Designing a minibinder against a DUF3343 protein

The target is a DUF3343 domain-containing protein from a Tissierellia bacterium, and the sequence used may be just one domain of it.

Target sequence: MEDFYCVVTFHITQHALIFEKVMKNKDVEVKLMPVPRQVSSSCGTAAKIPCDLEEDIKNWCNEENIQIEGFHKISNKGGSGWFNKLLNNNRGK

The binder is a helical miniprotein of 94 residues.

Starting binder: DEEERRLRRARRFFRDFLRSMLRDFRRGTFNFDRAQRILIRFEERFKDEGDDDLGYFLRIVRNALDEFRRFGFSAEDIEAIVRLFLSWVEEFRQ

The two are predicted to dock like this:
């Protein structure tokens, strides 16, 4: 059981759309979400990614010239209502 | 469960706003200043949460509006982003 999740942040929201499109074409499960409050980011949209694919995703972004701001591990602990429900929704309710 | 009712009202207002924004973009009648004023009124109406998720989300939407204006996003990208925001609002419907 993981007690954290991984996100990619972006400089502008359009970059997140491009990122999602490319990752879907590679059959990588990603979910665009509000950037976690624990992360300082240039835009308010982040992408939740499988943590074990971080290196692959980094390499693919470099190859495809996909602009990203950074990678972050976020604790699952201490979540609040609405925001936490968004994060946990893809596990079933 | 007063908090739950407040969140449902906030979600409905947000949904209506986002749908109106998308409609105005499609018709070519979208006004950034008016949209910004509406968002400020939403924030005032739902400001009684300290670091509440609604206020945070309103800021995300306002930032996106600024991006749309500054970077000249295509209609397709604007629609995709607005639909993304709508999907986030609707997650509370279960």
């Amino acid at each position: 059981m993981e007690d954290f999740y991984c996100v990619v942040t972006f400089h502008i929201t359009q970059h997140a759309l491009i990122f999602e499109k490319v990752m879907k074409n590679k059959d990588v499960e990603v979910k665009l979400m509000p950037v976690p409050r624990q992360v300082s980011s240039s835009c308010g949209t982040a992408a939740k990614i499988p943590c074990d694919l971080e290196e692959d995703i980094k390499n693919w972004c470099n190859e495809e010239n996909i602009q990203i701001e950074g990678f972050h591990k976020i604790s699952n602990k201490g979540g609040s209502g609405w925001f936490n429900k968004l994060l946990n929704n893809n596990r079933g309710k | 469960d007063e908090e739950e009712r407040r969140l449902r009202r906030a979600r409905r207002f947000f949904r209506d706003f986002l749908r109106s924004m998308l409609r105005d973009f499609r018709r070519g009648t979208f006004n950034f200043d008016r949209a910004q004023r509406i968002l400020i009124r939403f924030e005032e109406r739902f400001k009684d949460e300290g670091d509440d998720d609604l206020g945070y989300f309103l800021r995300i939407v306002r930032n996106a509006l600024d991006e749309f204006r500054r970077f000249g996003f295509s209609a397709e990208d604007i629609e995709a982003i607005v639909r993304l925001f709508l999907s986030w609002v609707e997650e509370f419907r279960q």

The site on the target includes a helical patch around T13, Q14 and L17, a stretch of strand and loop from L32 to R37, a segment from S42 to T45, and a later helix carrying W82, F83, K85 and L86. The binder meets it with its third and fourth helices and the loop between them. All structures and binding effects described here are computed, not measured.

Each round makes replacements in the reference, the best design so far. Replacements are always in the binder, and target residues are marked as such.

Round 1. Are L54I, E67L and Q94H predicted to make the binder bind better? Result: No, it is predicted to bind much worse. In helix 3, E67 hydrogen-bonds to the side chain and backbone of target T13, which leucine cannot do; L67 only touches target I12. Nearby, I54 gives up the contact L54 has with target W82, while the terminal position 94 makes no lasting contact either way. Either helix 3 loss could matter.

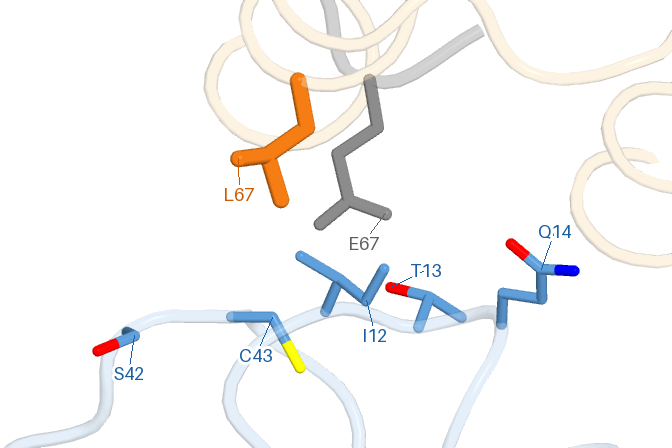
E67L near target I12, T13 and Q14, with the old side chain gray, the new one orange and target residues blue. The close-ups each come from a single predicted structure, whose polar contacts are dashed; the text counts only contacts that most of the models share.

Round 2. What do W88I and F92M do to predicted affinity? Result: They lower it sharply. In helix 4, W88 lies against target L32, M33, P34, T45 and L86 and hydrogen-bonds to the L32 backbone, while F92 meets target W82 and K85. The variant cannot be placed reliably, so its contacts are unknown. Isoleucine is probably too small to stand in for the broad tryptophan ring.

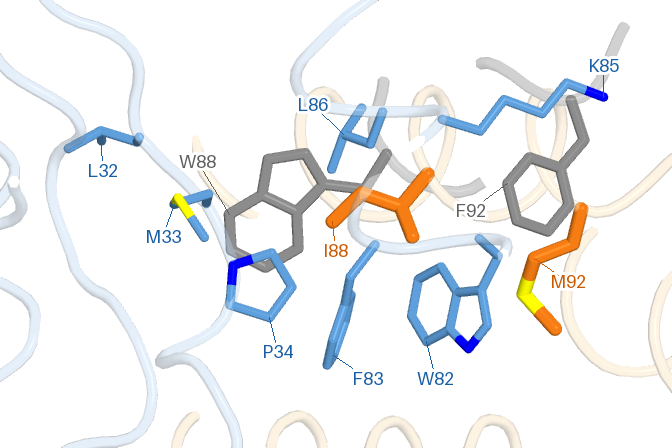
W88I and F92M near target L32, M33, P34, W82 and L86.

Round 3. Is E67S with F92L an upgrade over the reference? Result: No, it is a large predicted downgrade. S67 loses the glutamate's hold on target I12 and T13, and binder F71 leaves I12 too. L92 keeps the phenylalanine's contacts with target W82 and K85, so the short serine is the likelier cause.

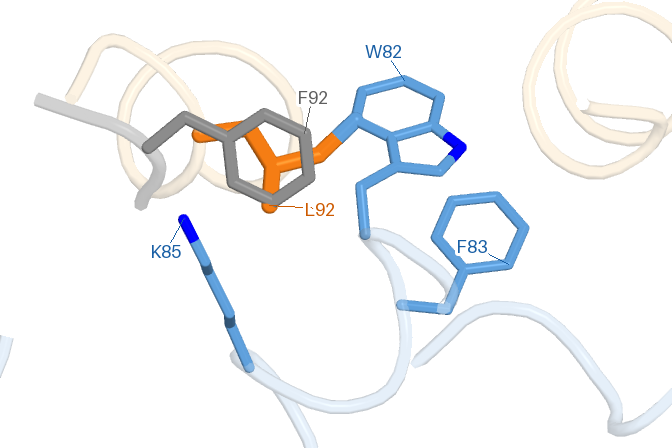
F92L beside target W82, F83 and K85.

Round 4. In what direction, if any, do D77W and I81Y move binding? Result: Predicted binding stays about where it is. In helix 4, W77 trades a hydrogen bond to target Q14 for contact with Q14 and I18, still touching L17. Y81 keeps target T13 and L17 and adds a hydrogen bond to the Q14 backbone. However, binder E67 loses its hydrogen bonding to target T13, so gains and losses may cancel.

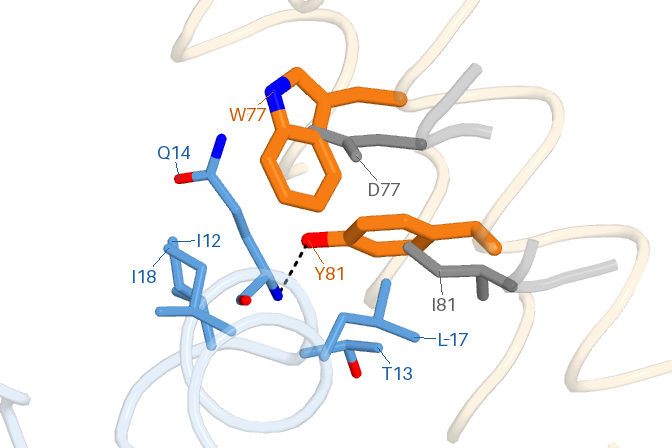
D77W and I81Y near target T13, Q14, L17 and I18.

Round 5. Do D53V, L84W and V89M improve binding? Result: No, modelled binding is far weaker, with no trustworthy placement. D53 in helix 3 forms a salt bridge with target R37 and hydrogen-bonds to the backbone of target W82 and F83; valine's side chain can do neither. In helix 4, L84 rests against target L32 and V89 grazes target W82, so larger residues there may also crowd the fit.

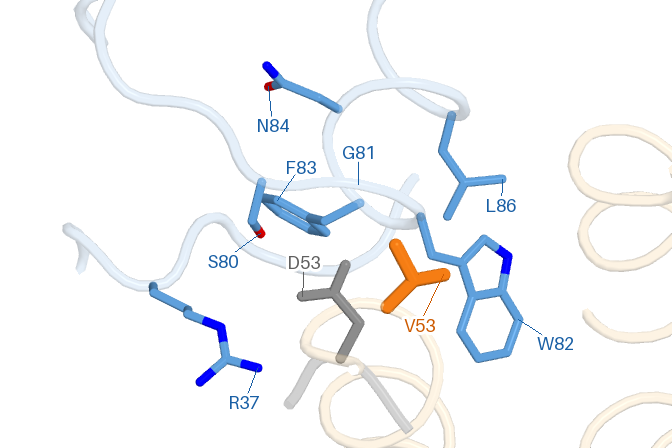
D53V, with the variant laid onto the earlier design's pose, near target R37, W82 and F83.

Round 6. How do F57L and E67R affect affinity? Result: They lower predicted affinity. L57 in helix 3 reaches target W82, which F57 does not steadily touch. R67, longer and opposite in charge to glutamate, abandons target I12 and T13 for a hydrogen bond to the backbone of target S42. Binder F71 also loses target I12, and these losses may outweigh the new contacts.

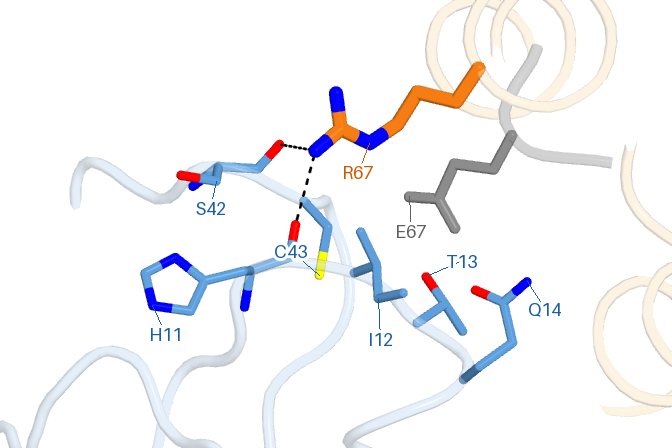
E67R near target I12, T13 and S42.

Round 7. Are Y56G and E91I an upgrade? Result: No, they are a steep predicted downgrade. Y56 in helix 3 hydrogen-bonds to the backbone of target V35 and leans against target R37. Glycine loses all of this and tends to destabilize helices. In helix 4, I91 still touches target L86 but cannot form the glutamate's salt bridge with target K31.

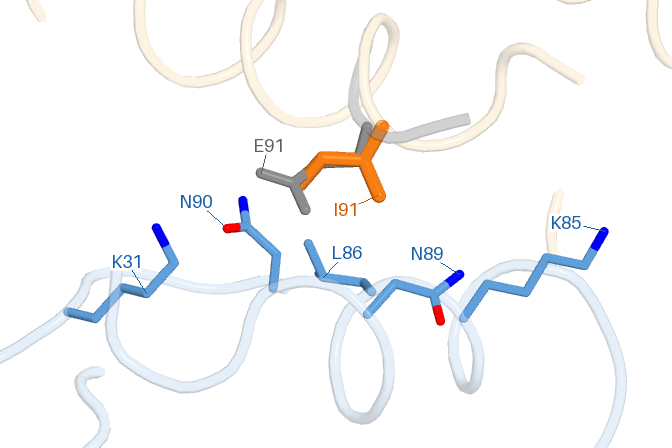
E91I near target K31, K85 and L86.

Round 8. Which way, if any, do F14H and F92L move binding? Result: Neither way to any clear degree in the prediction. Position 14, in helix 1, has no lasting target contact before or after. L92 keeps target W82 but lets go of target K85, which suggests that an aromatic ring is not required here.

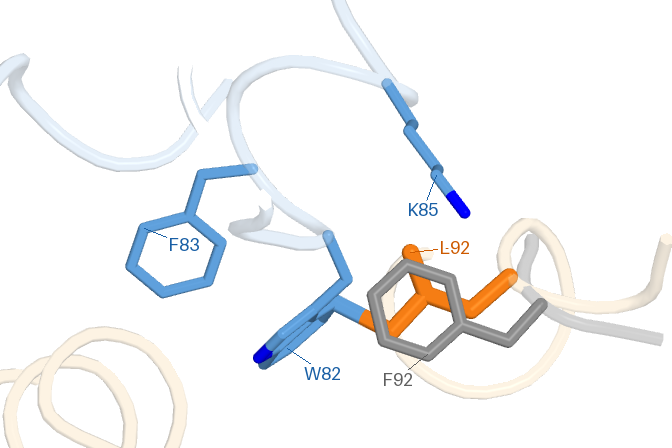
F92L near target W82, F83 and K85.

Round 9. Do F57L and V89A make the binder bind better? Result: Yes, predicted binding goes up. L57 again reaches target W82, while A89 drops valine's faint contact with it. The binder shifts: Y56 gains target C43, F73 gains target I12 and W88 forms a backbone hydrogen bond with target W82, though D53 leaves target F83. The smaller side chains may let the helices settle around that target tryptophan. Both replacements enter the reference.

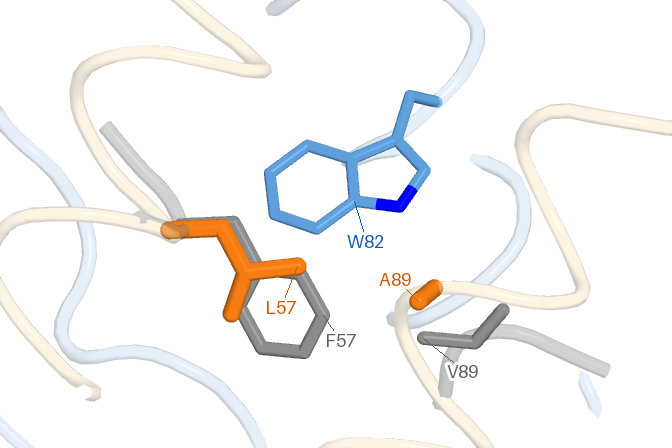
F57L and V89A beside target W82.

Round 10. What do L7M, F68L and W88T do to affinity? Result: They greatly lower predicted affinity, leaving the binder's position uncertain. Neither L7 in helix 1 nor F68 in helix 3 steadily touches the target. W88 covers target M33, P34, T45 and L86, a surface that small, polar threonine is unlikely to fill.

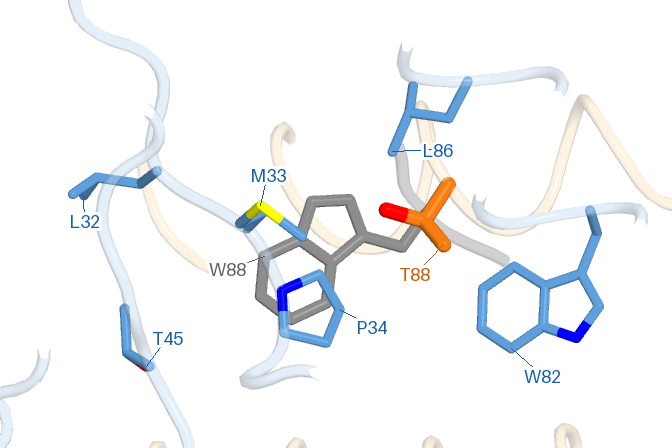
W88T near target M33, P34, T45 and L86.

Round 11. Are A64Q, F92L and R93E an upgrade over the reference? Result: Yes, they are a predicted upgrade. In helix 3, Q64 touches and hydrogen-bonds to target T13, with which alanine has no lasting contact. L92 keeps target W82, and position 93 in helix 4 stays off the target. Elsewhere, binder Y56 gains target F83 and binder E91 bonds through its backbone to target K85. The glutamine's amide is a plausible contributor, though it is not tested alone. All three are carried forward.

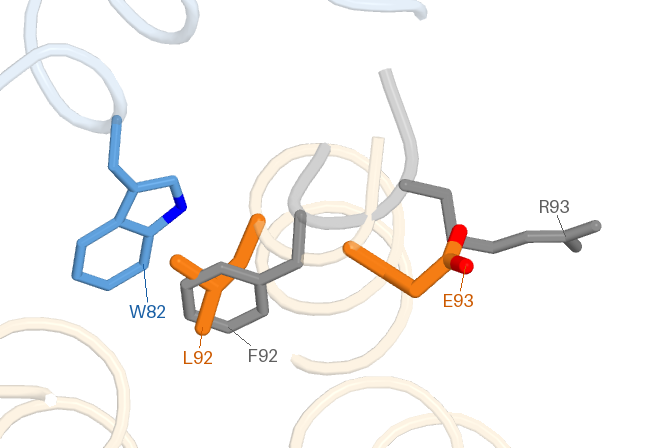
F92L and R93E near target W82.

Round 12. In what direction do F73M, W88Y and E91A move binding? Result: Steeply downward in the prediction. M73, in the loop, still meets target Q14, and A91 keeps its contacts with target K85 and L86. Y88 hydrogen-bonds to target T45 and the M33 backbone but no longer reaches target L86. Those bonds may not make up for the smaller ring.

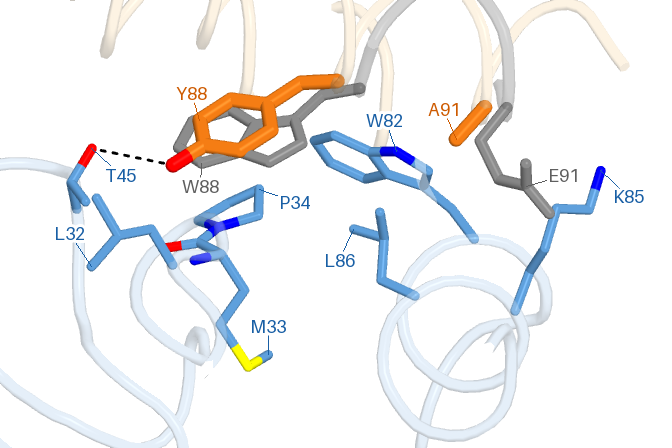
W88Y and E91A near target M33, P34, T45, K85 and L86.

Round 13. Do L57F, E76Q and I81M strengthen binding? Result: No, it is predicted to weaken. F57 touches target W82 as leucine does, M81 keeps target T13 and L17, and position 76 in helix 4 stays out of contact. Binder E91 loses its backbone bond to target K85, but otherwise the contacts explain little.

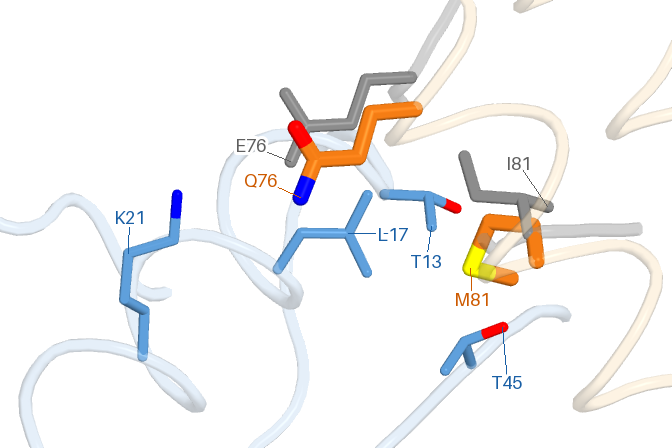
I81M and E76Q near target T13, L17 and K21.

Round 14. What do D53N, E67D and E91F do to affinity? Result: They lower it in the model. Neutral N53 hydrogen-bonds to target R37, S80 and W82 but loses the salt bridge. D67, a carbon shorter than glutamate, loses target T13 and only brushes target I12. F91 spreads over target W82, K85, L86 and N89, apparently without repaying the lost polar contacts.

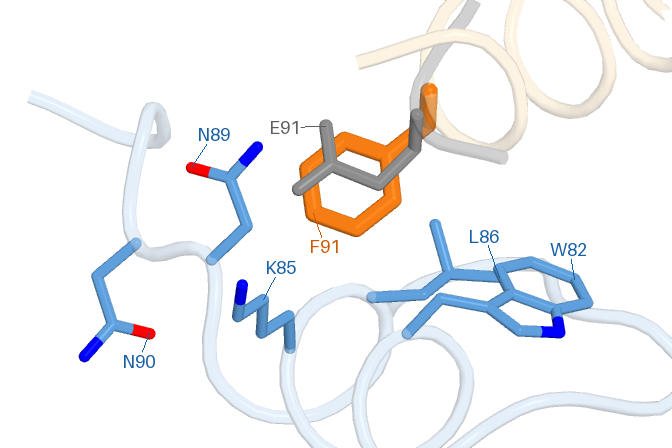
E91F near target W82, K85, L86 and N89.

Round 15. Are N63M and F68L an upgrade? Result: No, they are a predicted downgrade. In helix 3, M63 makes fuller contact with target C43 than asparagine does, and position 68 stays off the target. The contacts do not explain the drop; F68 may support the binder's own fold.

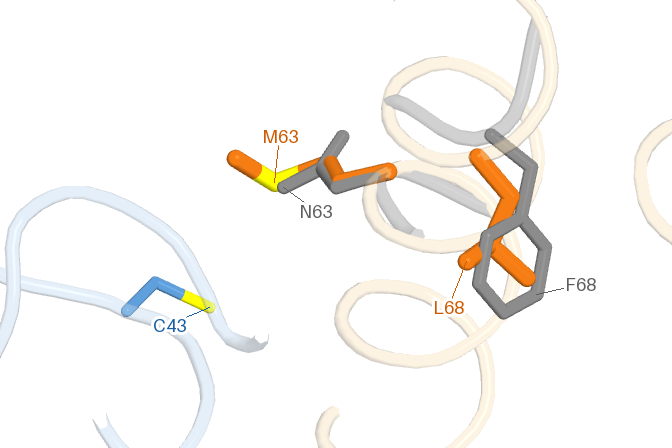
N63M and F68L near target C43.

Round 16. Where do F73D, D77E and L92T take binding? Result: Far downward, as computed. D73 only skims target Q14, where phenylalanine rests against it. E77 hydrogen-bonds to Q14 but leaves target L17, and T92 still touches target W82. Replacing hydrophobic side chains with small polar ones may be what costs here.

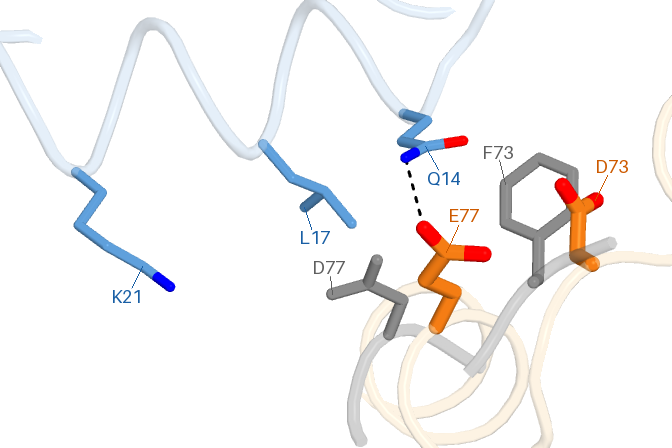
D77E and F73D near target Q14, L17 and K21.

Round 17. Do Q64E, I81L and E91S make the binder bind better? Result: No, it is expected to bind worse. E64 keeps the hydrogen bond to target T13, and L81 keeps target T13 and L17. S91 gains a hydrogen bond to target W82 but loses target K85 and L86. That loss could matter, as could the new negative charge close to binder E67.

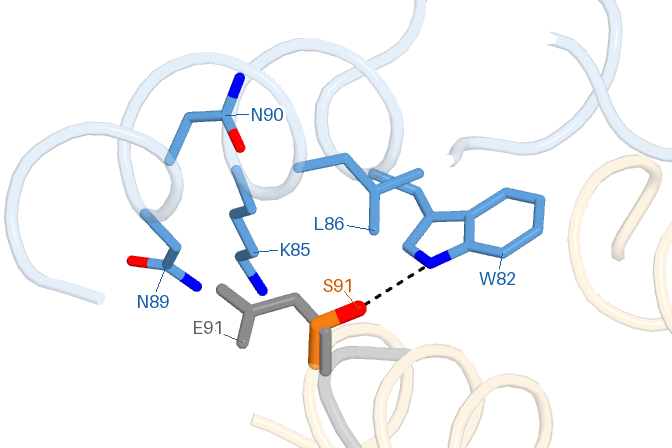
E91S near target W82, K85 and L86.

Round 18. How do E67S and F68L change affinity? Result: They lower predicted affinity. Serine again fails to reach target I12 and T13, and binder Y56 and D77 lose target C43 and L17, respectively. L68 makes no lasting contact, but it also appears in the weaker variants of rounds 10 and 15, so either replacement could be responsible.

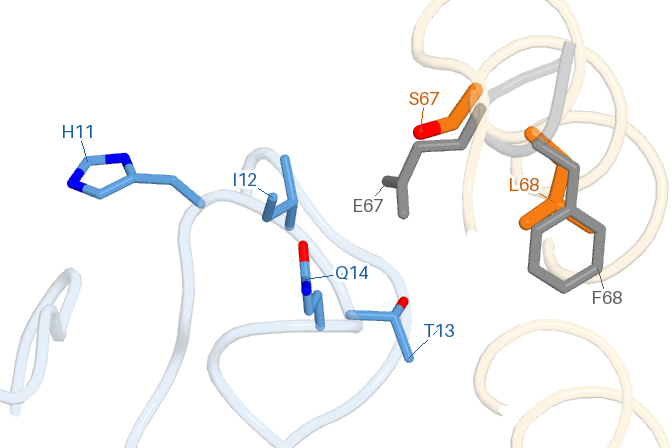
E67S and F68L near target H11, I12, T13 and Q14.

Round 19. Are F73L, I81F and Q94A an upgrade? Result: No, they are a predicted downgrade. L73 keeps target Q14, and A94 keeps a backbone hydrogen bond to target K85. The larger F81 adds target Q14 and T45 to T13 and L17. The contacts do not account for the decline, which shows that touching more of the target need not help.

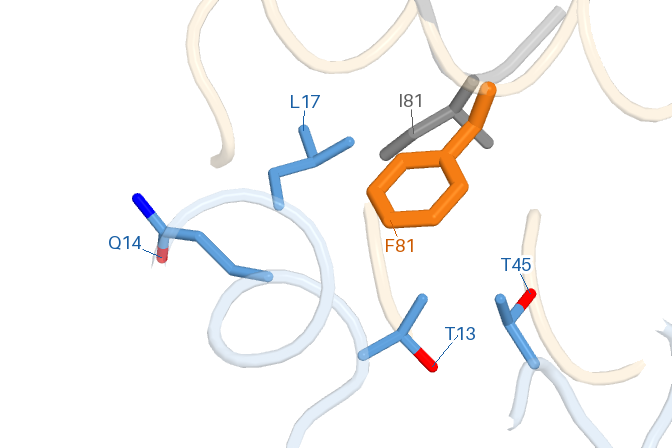
I81F near target T13, Q14, L17 and T45.

The best design is the reference from round 11, carrying F57L, A64Q, V89A, F92L and R93E. It is predicted to bind far better than the start, and its interface is modelled with confidence.

Final binder: DEEERRLRRARRFFRDFLRSMLRDFRRGTFNFDRAQRILIRFEERFKDEGDDDLGYLLRIVRNQLDEFRRFGFSAEDIEAIVRLFLSWAEELEQ

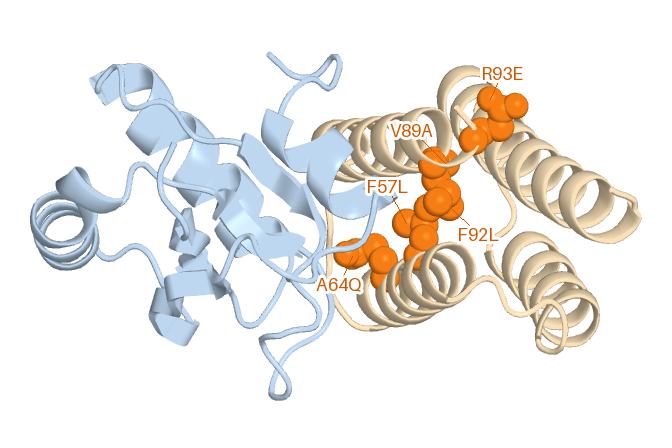
The final complex, with the target pale blue, the binder pale orange and side chains that differ from the start as orange spheres.

What does this target want from a binder? Every round combines replacements, so each preference is an inference. The predictions favor tryptophan at binder position 88, spread across target M33, P34, T45 and L86. Around target W82 they favor modest hydrophobic side chains: leucine at binder 57, paired with alanine at 89, while leucine suffices at 92.

At target T13 they favor long hydrogen-bonding side chains, glutamine at binder 64 and glutamate at 67. At target R37 they favor aspartate at binder 53 for the salt bridge, with tyrosine at 56 alongside. Binder F73 against target Q14, I81 against target T13 and L17, and E91 beside target K85 and L86 are not bettered by any variant tried.

The predictions argue against shrinking binder W88, removing the Y56 ring or the D53 charge, and making position 67 short, hydrophobic or positive. They also discourage replacing binder F68, although it has no steady target contact, and adding bulk merely to touch more of the target.